Mutational analysis of a minibinder against a Bacillaceae LRAT domain-containing protein

The target was an LRAT domain-containing protein from Bacillaceae, or possibly one domain of it: MSHSTTNSIKTYPQTNELITPGDILYSSKGWSTFLVGHVGIVGPDLSIHHSHPSGGYSDSLPGYLSRHKFGGDIIVFRPKIGASQAAEWAVKNIGAVNKYIFHLHLDNIALNYCSKFIWQAFWFSQSVDITSRNLSHRSKNWVYPMNIKSSWNLEVVTTINL

The starting design was a 79-residue minibinder: HSDARERRREMREDILEPLKYDADTLIAMIEGVIEVLDEEIADDDADNVEEKQAAIEHGREVIAATREFYRIVARVFRQ

Predicted complex (target, then binder):
């Protein structure tokens, strides 16, 4: 008998909810995210990929929580459609993020911000505007974390209290 | 005493970290607006060019002031 049981099953803190590729971690407008909030996406490797003012990061969950401890509680959302494709796009493209700027053009990956990166993950993997505002990569628009959080494609998995 | 100094350092970093995030976000948003205004001014039929140029200049002043404020506070807090 050669079945191996992995001991690396990862759940969100104090829950039985599995950390799942494509999950979206949302920080509301808290102390450190006062103006707009923040969002990140769980990749296939269970790292959290996000465009942050100080860089494009692939954080472990503990590292992500530490980076956002002043942003209040984190709500975990799970996409009903396209989670794994968006996760795969995110891990492949986080390294292309260069400058944190609310650049108007949605197709540029190098000039990015937290919620635009998440929007791009769903658009470039599936041609879906996750905000349901009829946006495309050719649109000139800002996408806020609130626009992502409000998507009907998302359902709440858990809340991580900080 | 070294314990008191360590506690002050930790408290100061707990102030600086969120301040940095919000300052950088404000700068990123202002830079985005400046790009929009620059594109509008470059249009052949641009309107309100003088007002747009003034807004760009004020935006740059806010960016510079925000960066300088953070730089000074961070230096003072980390002494």
């Amino acid at each position: 008998m050669s079945h191996s049981t992995t001991n690396s099953i990862k759940t969100y803190p104090q829950t039985n909810e599995l950390i799942t590729p494509g999950d979206i971690l949302y920080s509301s407008k808290g102390w450190s995210t006062f103006l707009v909030g923040h969002v990140g996406i769980v990749g296939p490797d269970l790292s959290i990929h996000h465009s942050h003012p100080s860089g494009g990061y692939s954080d472990s969950l503990p590292g992500y929580l530490s980076r956002h401890k002043f942003g209040g509680d984190i709500i975990v959302f799970r996409p009903k459609i396209g989670a794994s494709q968006a996760a795969e796009w995110a891990v492949k493209n986080i390294g292309a993020v260069n400058k944190y700027i609310f650049h108007l053009h949605l197709d540029n990956i190098a000039l990015n911000y937290c919620s635009k990166f998440i929007w791009q993950a769903f658009w470039f993997s599936q041609s879906v505007d996750i905000t349901s505002r009829n946006l495309s990569h050719r649109s000139k628009n800002w996408v806020y974390p609130m626009n992502i959080k409000s998507s009907w494609n998302l359902e709440v998995v858990t809340t991580i209290n900080l | 005493h070294s314990d008191a100094r360590e506690r002050r350092r930790e408290m100061r970093e707990d102030i600086l970290e969120p301040l940095k995030y919000d300052a950088d976000t404000l700068i990123a948003m202002i830079e985005g607006v400046i790009e929009v205004l620059d594109e509008e001014i470059a249009d052949d039929d641009a309107d309100n060019v003088e007002e747009k140029q003034a807004a760009i200049e004020h935006g740059r002043e806010v960016i510079a002031a925000t960066r300088e404020f953070y730089r000074i506070v961070a230096r003072v807090f980390r002494q």

All structures and outcomes described here were predicted computationally, and none was tested by experiment.

1. The mutation p.Ala28Gly removed a methyl group from the binder's first helix, where Ala28 lay against target Tyr100, Ile101 and Phe102 and shared a backbone-to-backbone hydrogen bond with Phe102. The change was predicted to be tolerated, and the starting design remained the current lead. Glycine lost the packing but kept the hydrogen bond, while binder Met29 gained a contact with target Leu35. The close approach of the backbones may therefore have mattered more than the methyl group.

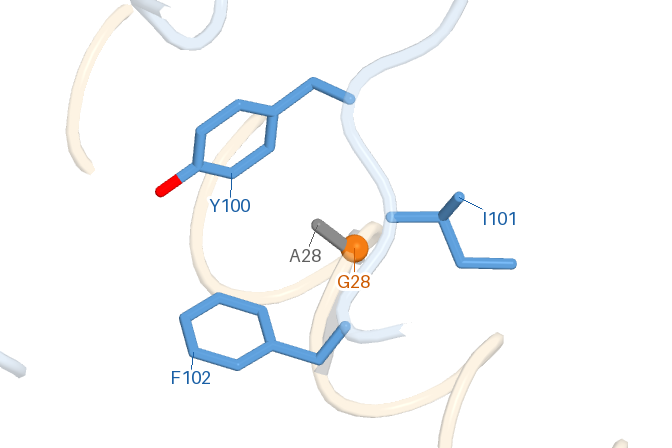
Close-up of p.Ala28Gly with target Tyr100, Ile101 and Phe102, showing the old side chain in gray, the new residue in orange and the target residues in blue. Only one of the repeated predictions is pictured each time, with dashes for its possible hydrogen bonds; the text counts only contacts that most of the models share.

2. In p.Tyr21His, a smaller ring replaced a tyrosine that touched target Ser32, Thr33, His38, His52 and Pro53 and was hydrogen-bonded to His38. Predicted binding was essentially unchanged, and the mutation was not kept. Histidine still reached Ser32 and Pro53 and formed a hydrogen bond to the Ser32 backbone, which may have compensated for the contacts it gave up.

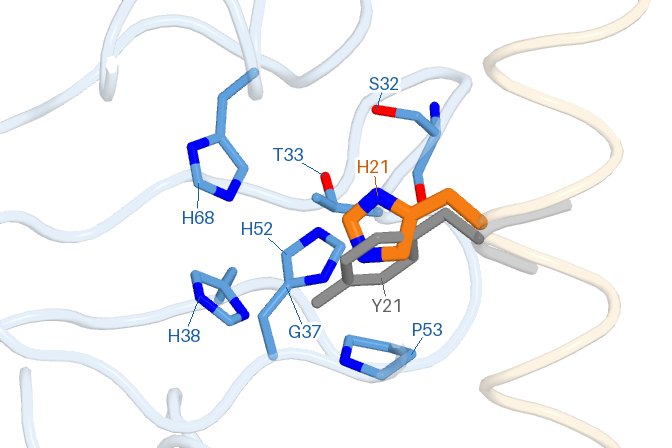
The p.Tyr21His site among target residues including Ser32, Thr33, His38, His52 and Pro53.

3. The mutant p.Ala28Trp carried an indole ring in place of the methyl group facing target Tyr100, Ile101 and Phe102. It was predicted to be severely damaging relative to the current lead. The binder could no longer be placed reliably on the target, so no new contacts could be assigned. Tryptophan probably needed more room than the closely paired backbones allowed.

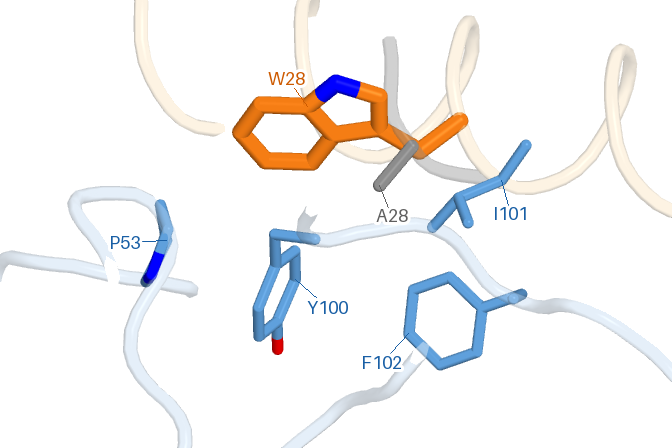
View of p.Ala28Trp with target Pro53, Tyr100, Ile101 and Phe102.

4. With p.Ala28Gln, the same alanine, next to the target loop from Tyr100 to Phe102, became a flexible polar residue. This mutation was expected to hurt binding greatly and was discarded. No dependable binding mode emerged. Neither flexibility nor an amide capable of hydrogen bonding made a longer side chain acceptable, which suggested that size was the obstacle.

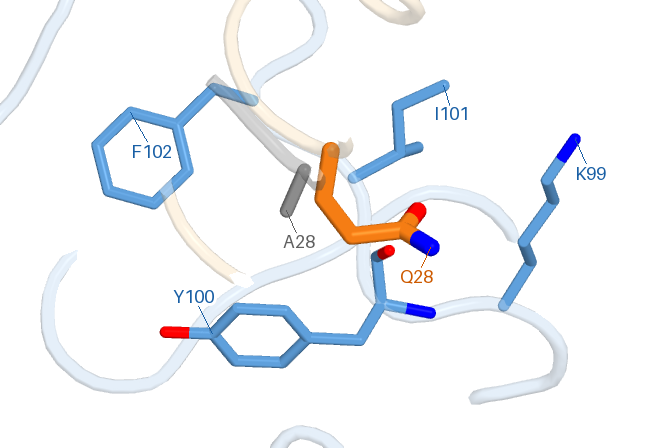
The p.Ala28Gln mutation beside target Lys99, Tyr100, Ile101 and Phe102.

5. The mutation p.Arg12Asn exchanged a long, positively charged side chain for a short neutral one at a first-helix position with no persistent target contact. It was predicted to improve binding, and this mutant became the current lead. Asn12 did not engage the target either, although binder Met29 now touched target Leu35 and binder Val36 touched target Trp142. The contacts did not directly explain the gain. A small shift of the helix, or less repulsion from the lysines at the target site, may have contributed.

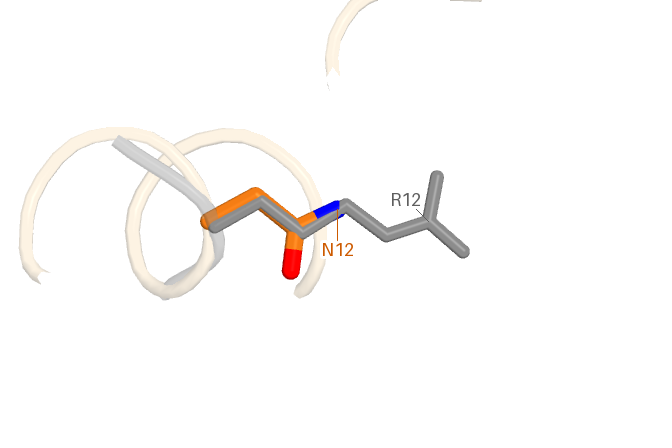
Close-up of p.Arg12Asn, with no target residue near enough to be drawn.

6. On the Asn12 background, p.Asp22Asn neutralized an aspartate that rested against target Ser32 and was hydrogen-bonded to the Phe34 backbone. The predicted effect was neutral, so aspartate stayed. Asparagine touched Phe34 and bonded to the backbones of both Trp31 and Phe34. However, binder Tyr21 lost its contact with target Ser32, as did binder Met29 with target Leu35, and the gains and losses may have cancelled out.

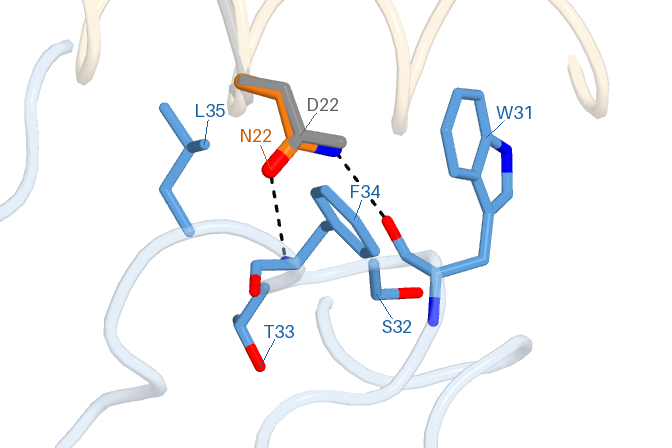
The p.Asp22Asn site alongside the target loop from Trp31 to Leu35.

7. The mutant p.Tyr21Ser retained a hydroxyl group but lacked the ring that met target Ser32, Thr33, His38, His52 and Pro53. It was predicted to diminish binding compared with the current lead. Serine reached only Ser32, touching it and bonding to its backbone, and binder Asp24 lost contact with target Pro53. Since histidine had made a similar backbone bond without penalty, the likely deficit was a ring large enough to extend to Pro53.

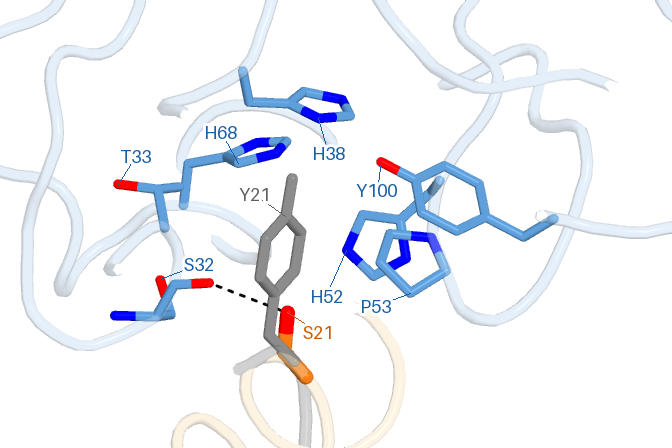
View of p.Tyr21Ser with target residues including Ser32, His38, His52 and Pro53.

8. In p.Thr25Val, a methyl group replaced the hydroxyl of a threonine that leaned on target Leu35. This was expected neither to help nor to hurt, and it was not carried forward. Valine preserved the Leu35 contact and added one with target Tyr100. The two side chains have nearly the same branched shape, which apparently counted for more here than their difference in polarity.

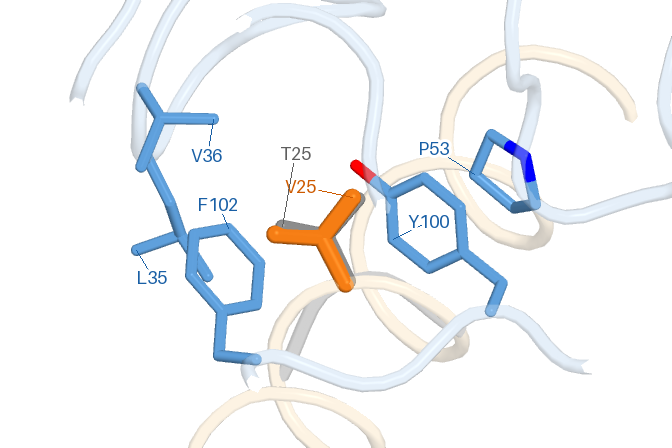
The p.Thr25Val mutation with target Leu35, Val36, Pro53, Tyr100 and Phe102.

9. The mutation p.Tyr21Lys put a flexible, positively charged chain where the tyrosine had bonded to target His38 and lain against His52, Pro53 and the Ser32 loop. A large impairment of binding was predicted, and the mutant was set aside. Its position on the target was too uncertain for contacts to be read. Lysine presumably could not reproduce the flat surface of a ring, and partly burying its charge beside the target histidines may have added a cost that serine avoided.

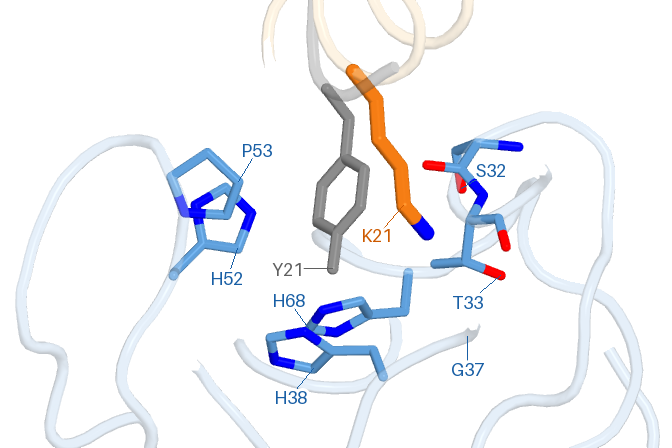
The p.Tyr21Lys mutant laid onto the earlier design's pose, with target residues including Ser32, His38, His52 and Pro53.

10. With p.Pro18Val, valine replaced a proline within the first helix that sat against target Trp31, Ser32 and Phe70. The mutation was predicted to boost binding and joined Asn12 in the current lead. Valine touched the same target residues, while binder Asp22 lost its contact with Ser32, so no new partner for position 18 accounted for the gain. Valine may have fitted the neighbouring aromatic rings better, or steadied the helix by supplying the backbone amide hydrogen that proline lacks.

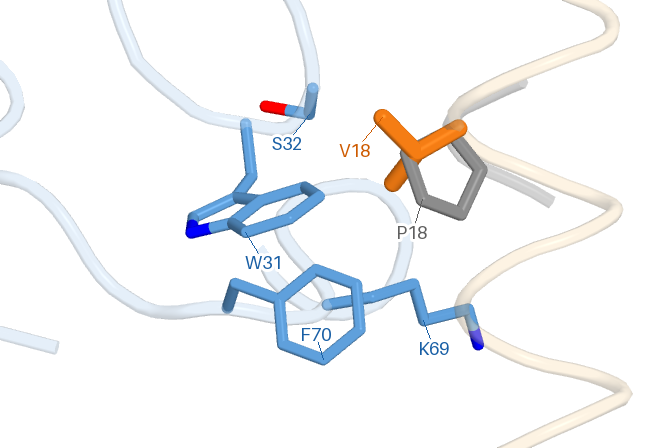
Close-up of p.Pro18Val with target Trp31, Ser32, Lys69 and Phe70.

11. The mutant p.Ala28Leu presented a larger hydrophobic side chain to target Tyr100, Ile101 and Phe102, the partners of the alanine. It was predicted to be highly damaging, leaving the current lead in place. No credible bound arrangement was obtained. Leucine matched these largely nonpolar neighbours in chemistry, yet it fared like tryptophan and glutamine, strengthening the inference that space was limiting.

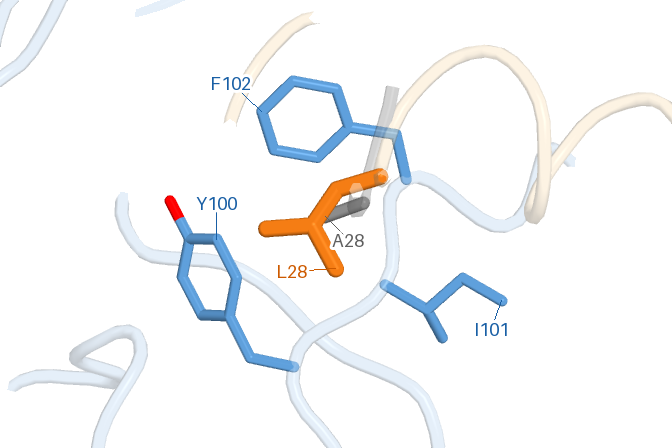
The p.Ala28Leu site facing target Tyr100, Ile101 and Phe102.

12. The mutation p.Asp22Asn was made again, now with Val18 present and the aspartate touching target Phe34 and bonding to its backbone. This time it was predicted to impair binding and was rejected. Asparagine kept both interactions and added hydrogen bonds to the backbones of target Trp31 and Ser32, so the contacts offered no clear reason for the decline. Extra hydrogen bonds need not be a net gain, because they replace bonds to water, and the effect of this mutation seemed to depend on the residue one helical turn away.

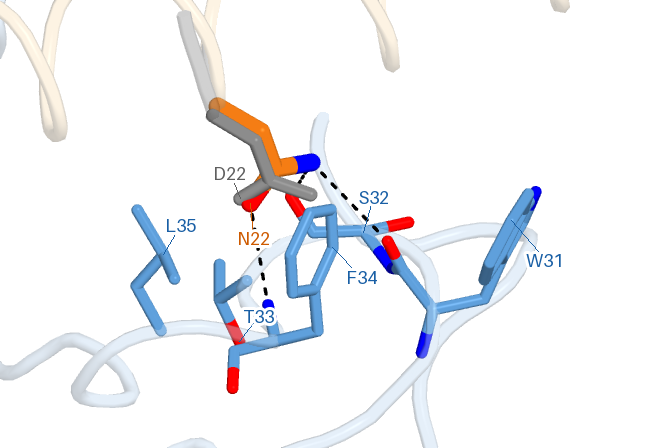
View of p.Asp22Asn with target Trp31, Ser32, Thr33, Phe34 and Leu35.

13. In p.Glu17Tyr, an aromatic residue replaced a glutamate that, in the current lead, lay along target Lys69 and formed a salt bridge with it. The exchange was expected to hurt binding, and glutamate was retained. Tyrosine instead rested on target Arg67 and bonded to its backbone. Loss of the salt bridge was one possible cause, and the cost of accommodating a bulky ring was another.

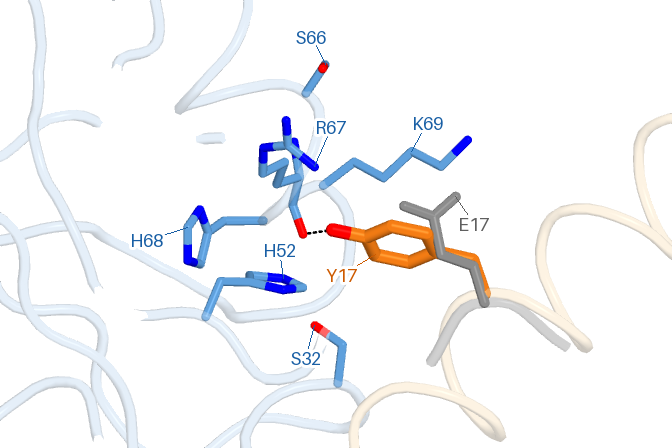
The p.Glu17Tyr mutation near target residues including Arg67, His68 and Lys69.

14. The mutation p.Glu17Asp shortened the same partner of target Lys69 by a methylene group while preserving its charge. It was predicted to be tolerated, without an advantage that would change the current lead. Aspartate made no lasting target contact, although binder Glu39 gained packing against target His105. The salt bridge thus appeared dispensable, making the ring itself the likelier source of the penalty with tyrosine.

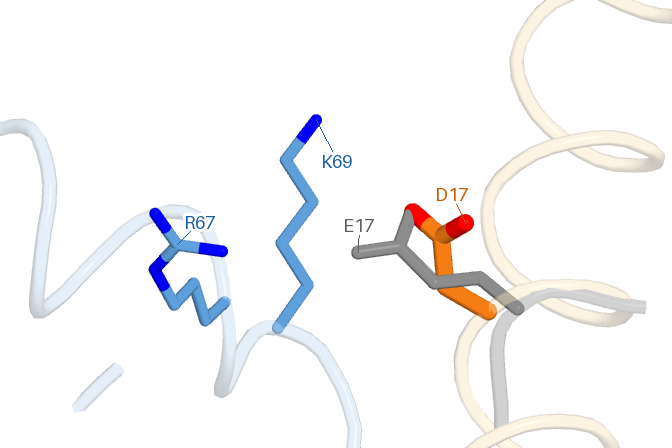
Close-up of p.Glu17Asp with target Arg67 and Lys69.

15. With p.Met11Ile, a branched hydrophobic residue replaced the flexible methionine that reached target Phe70. Little change in binding was predicted, and methionine was kept. Isoleucine only grazed Phe70. Elsewhere, binder Asp22 gained a hydrogen bond to the target Leu35 backbone, and binder Glu39 settled against target His105 but lost its salt bridge with Lys140. Either these shifts balanced out or close contact from position 11 contributed little.

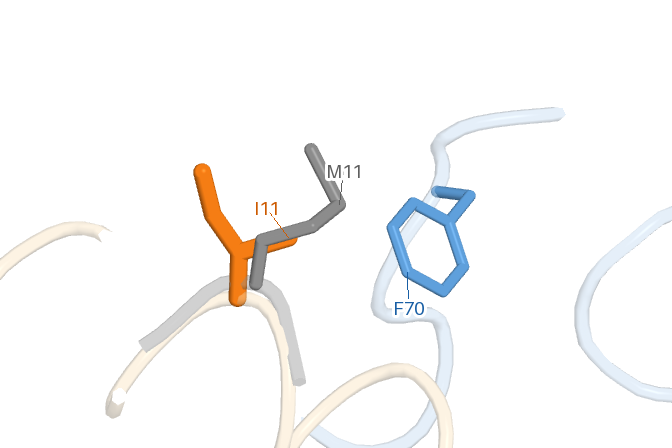
The p.Met11Ile site with target Phe70.

16. The mutation p.Asp14Glu lengthened an acidic side chain that touched target Lys69 and Phe70. It was predicted to diminish binding and was not adopted. Glutamate stayed against Phe70 but lost Lys69, while binder Glu39 gained packing with target His105. As the charge was unchanged, the shorter aspartate probably fitted better against this target loop.

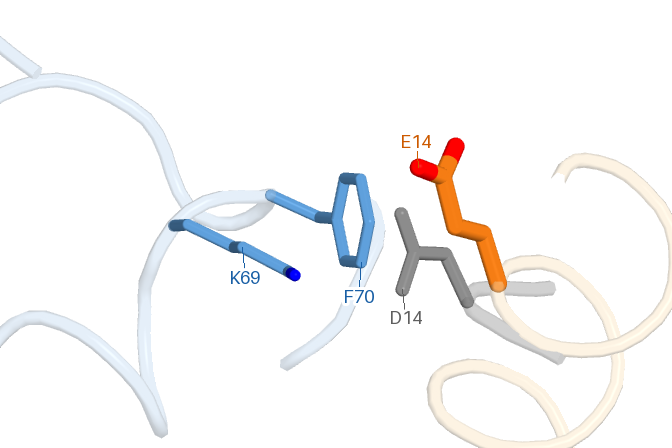
View of p.Asp14Glu with target Lys69 and Phe70.

The best design overall was p.Arg12Asn + p.Pro18Val, which was predicted to bind far better than the starting design: HSDARERRREMNEDILEVLKYDADTLIAMIEGVIEVLDEEIADDDADNVEEKQAAIEHGREVIAATREFYRIVARVFRQ

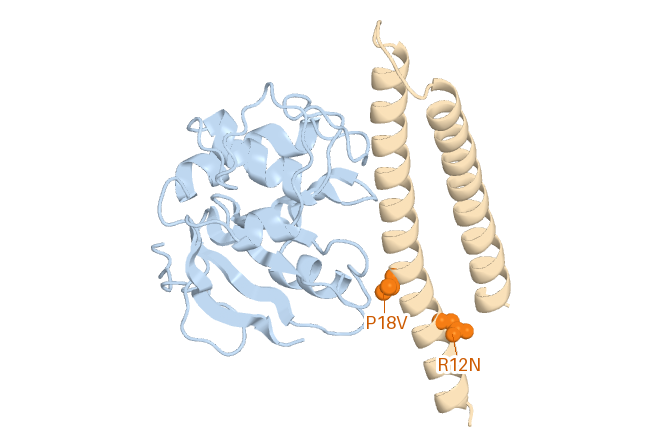
The whole final complex, with the target in pale blue, the binder in pale orange and the side chains that differ from the start as orange spheres.

In the modelled complex, the binder's first helix carried the interface, and positions 28 and 21 were the most sensitive of those tested. At position 28, the predictions favored alanine or glycine, apparently small enough to allow backbone pairing with target Phe102, and strongly disfavored leucine, glutamine and tryptophan. At position 21, near target His38, His52 and Pro53, they favored a polar aromatic ring, tyrosine or histidine, over serine and especially lysine.

Around target Trp31, Lys69 and Phe70, the predictions favored valine over proline at binder position 18, aspartate over glutamate at 14, and either acidic residue over tyrosine at 17. Aspartate was the safer choice at 22 once Val18 was present, and asparagine was preferred to arginine at 12 despite making no lasting contact. Positions 11 and 25 accepted conservative hydrophobic replacements. Further along the helix, binder Met29 and Val36 covered nonpolar target residues, while Glu31, Glu35 and Glu39 engaged target Lys99, His103, His105 and Lys140, although these binder positions were never varied. Overall, the predictions favored side chains matched in size and shape to their sites, and additional contacts alone were no assurance of improvement.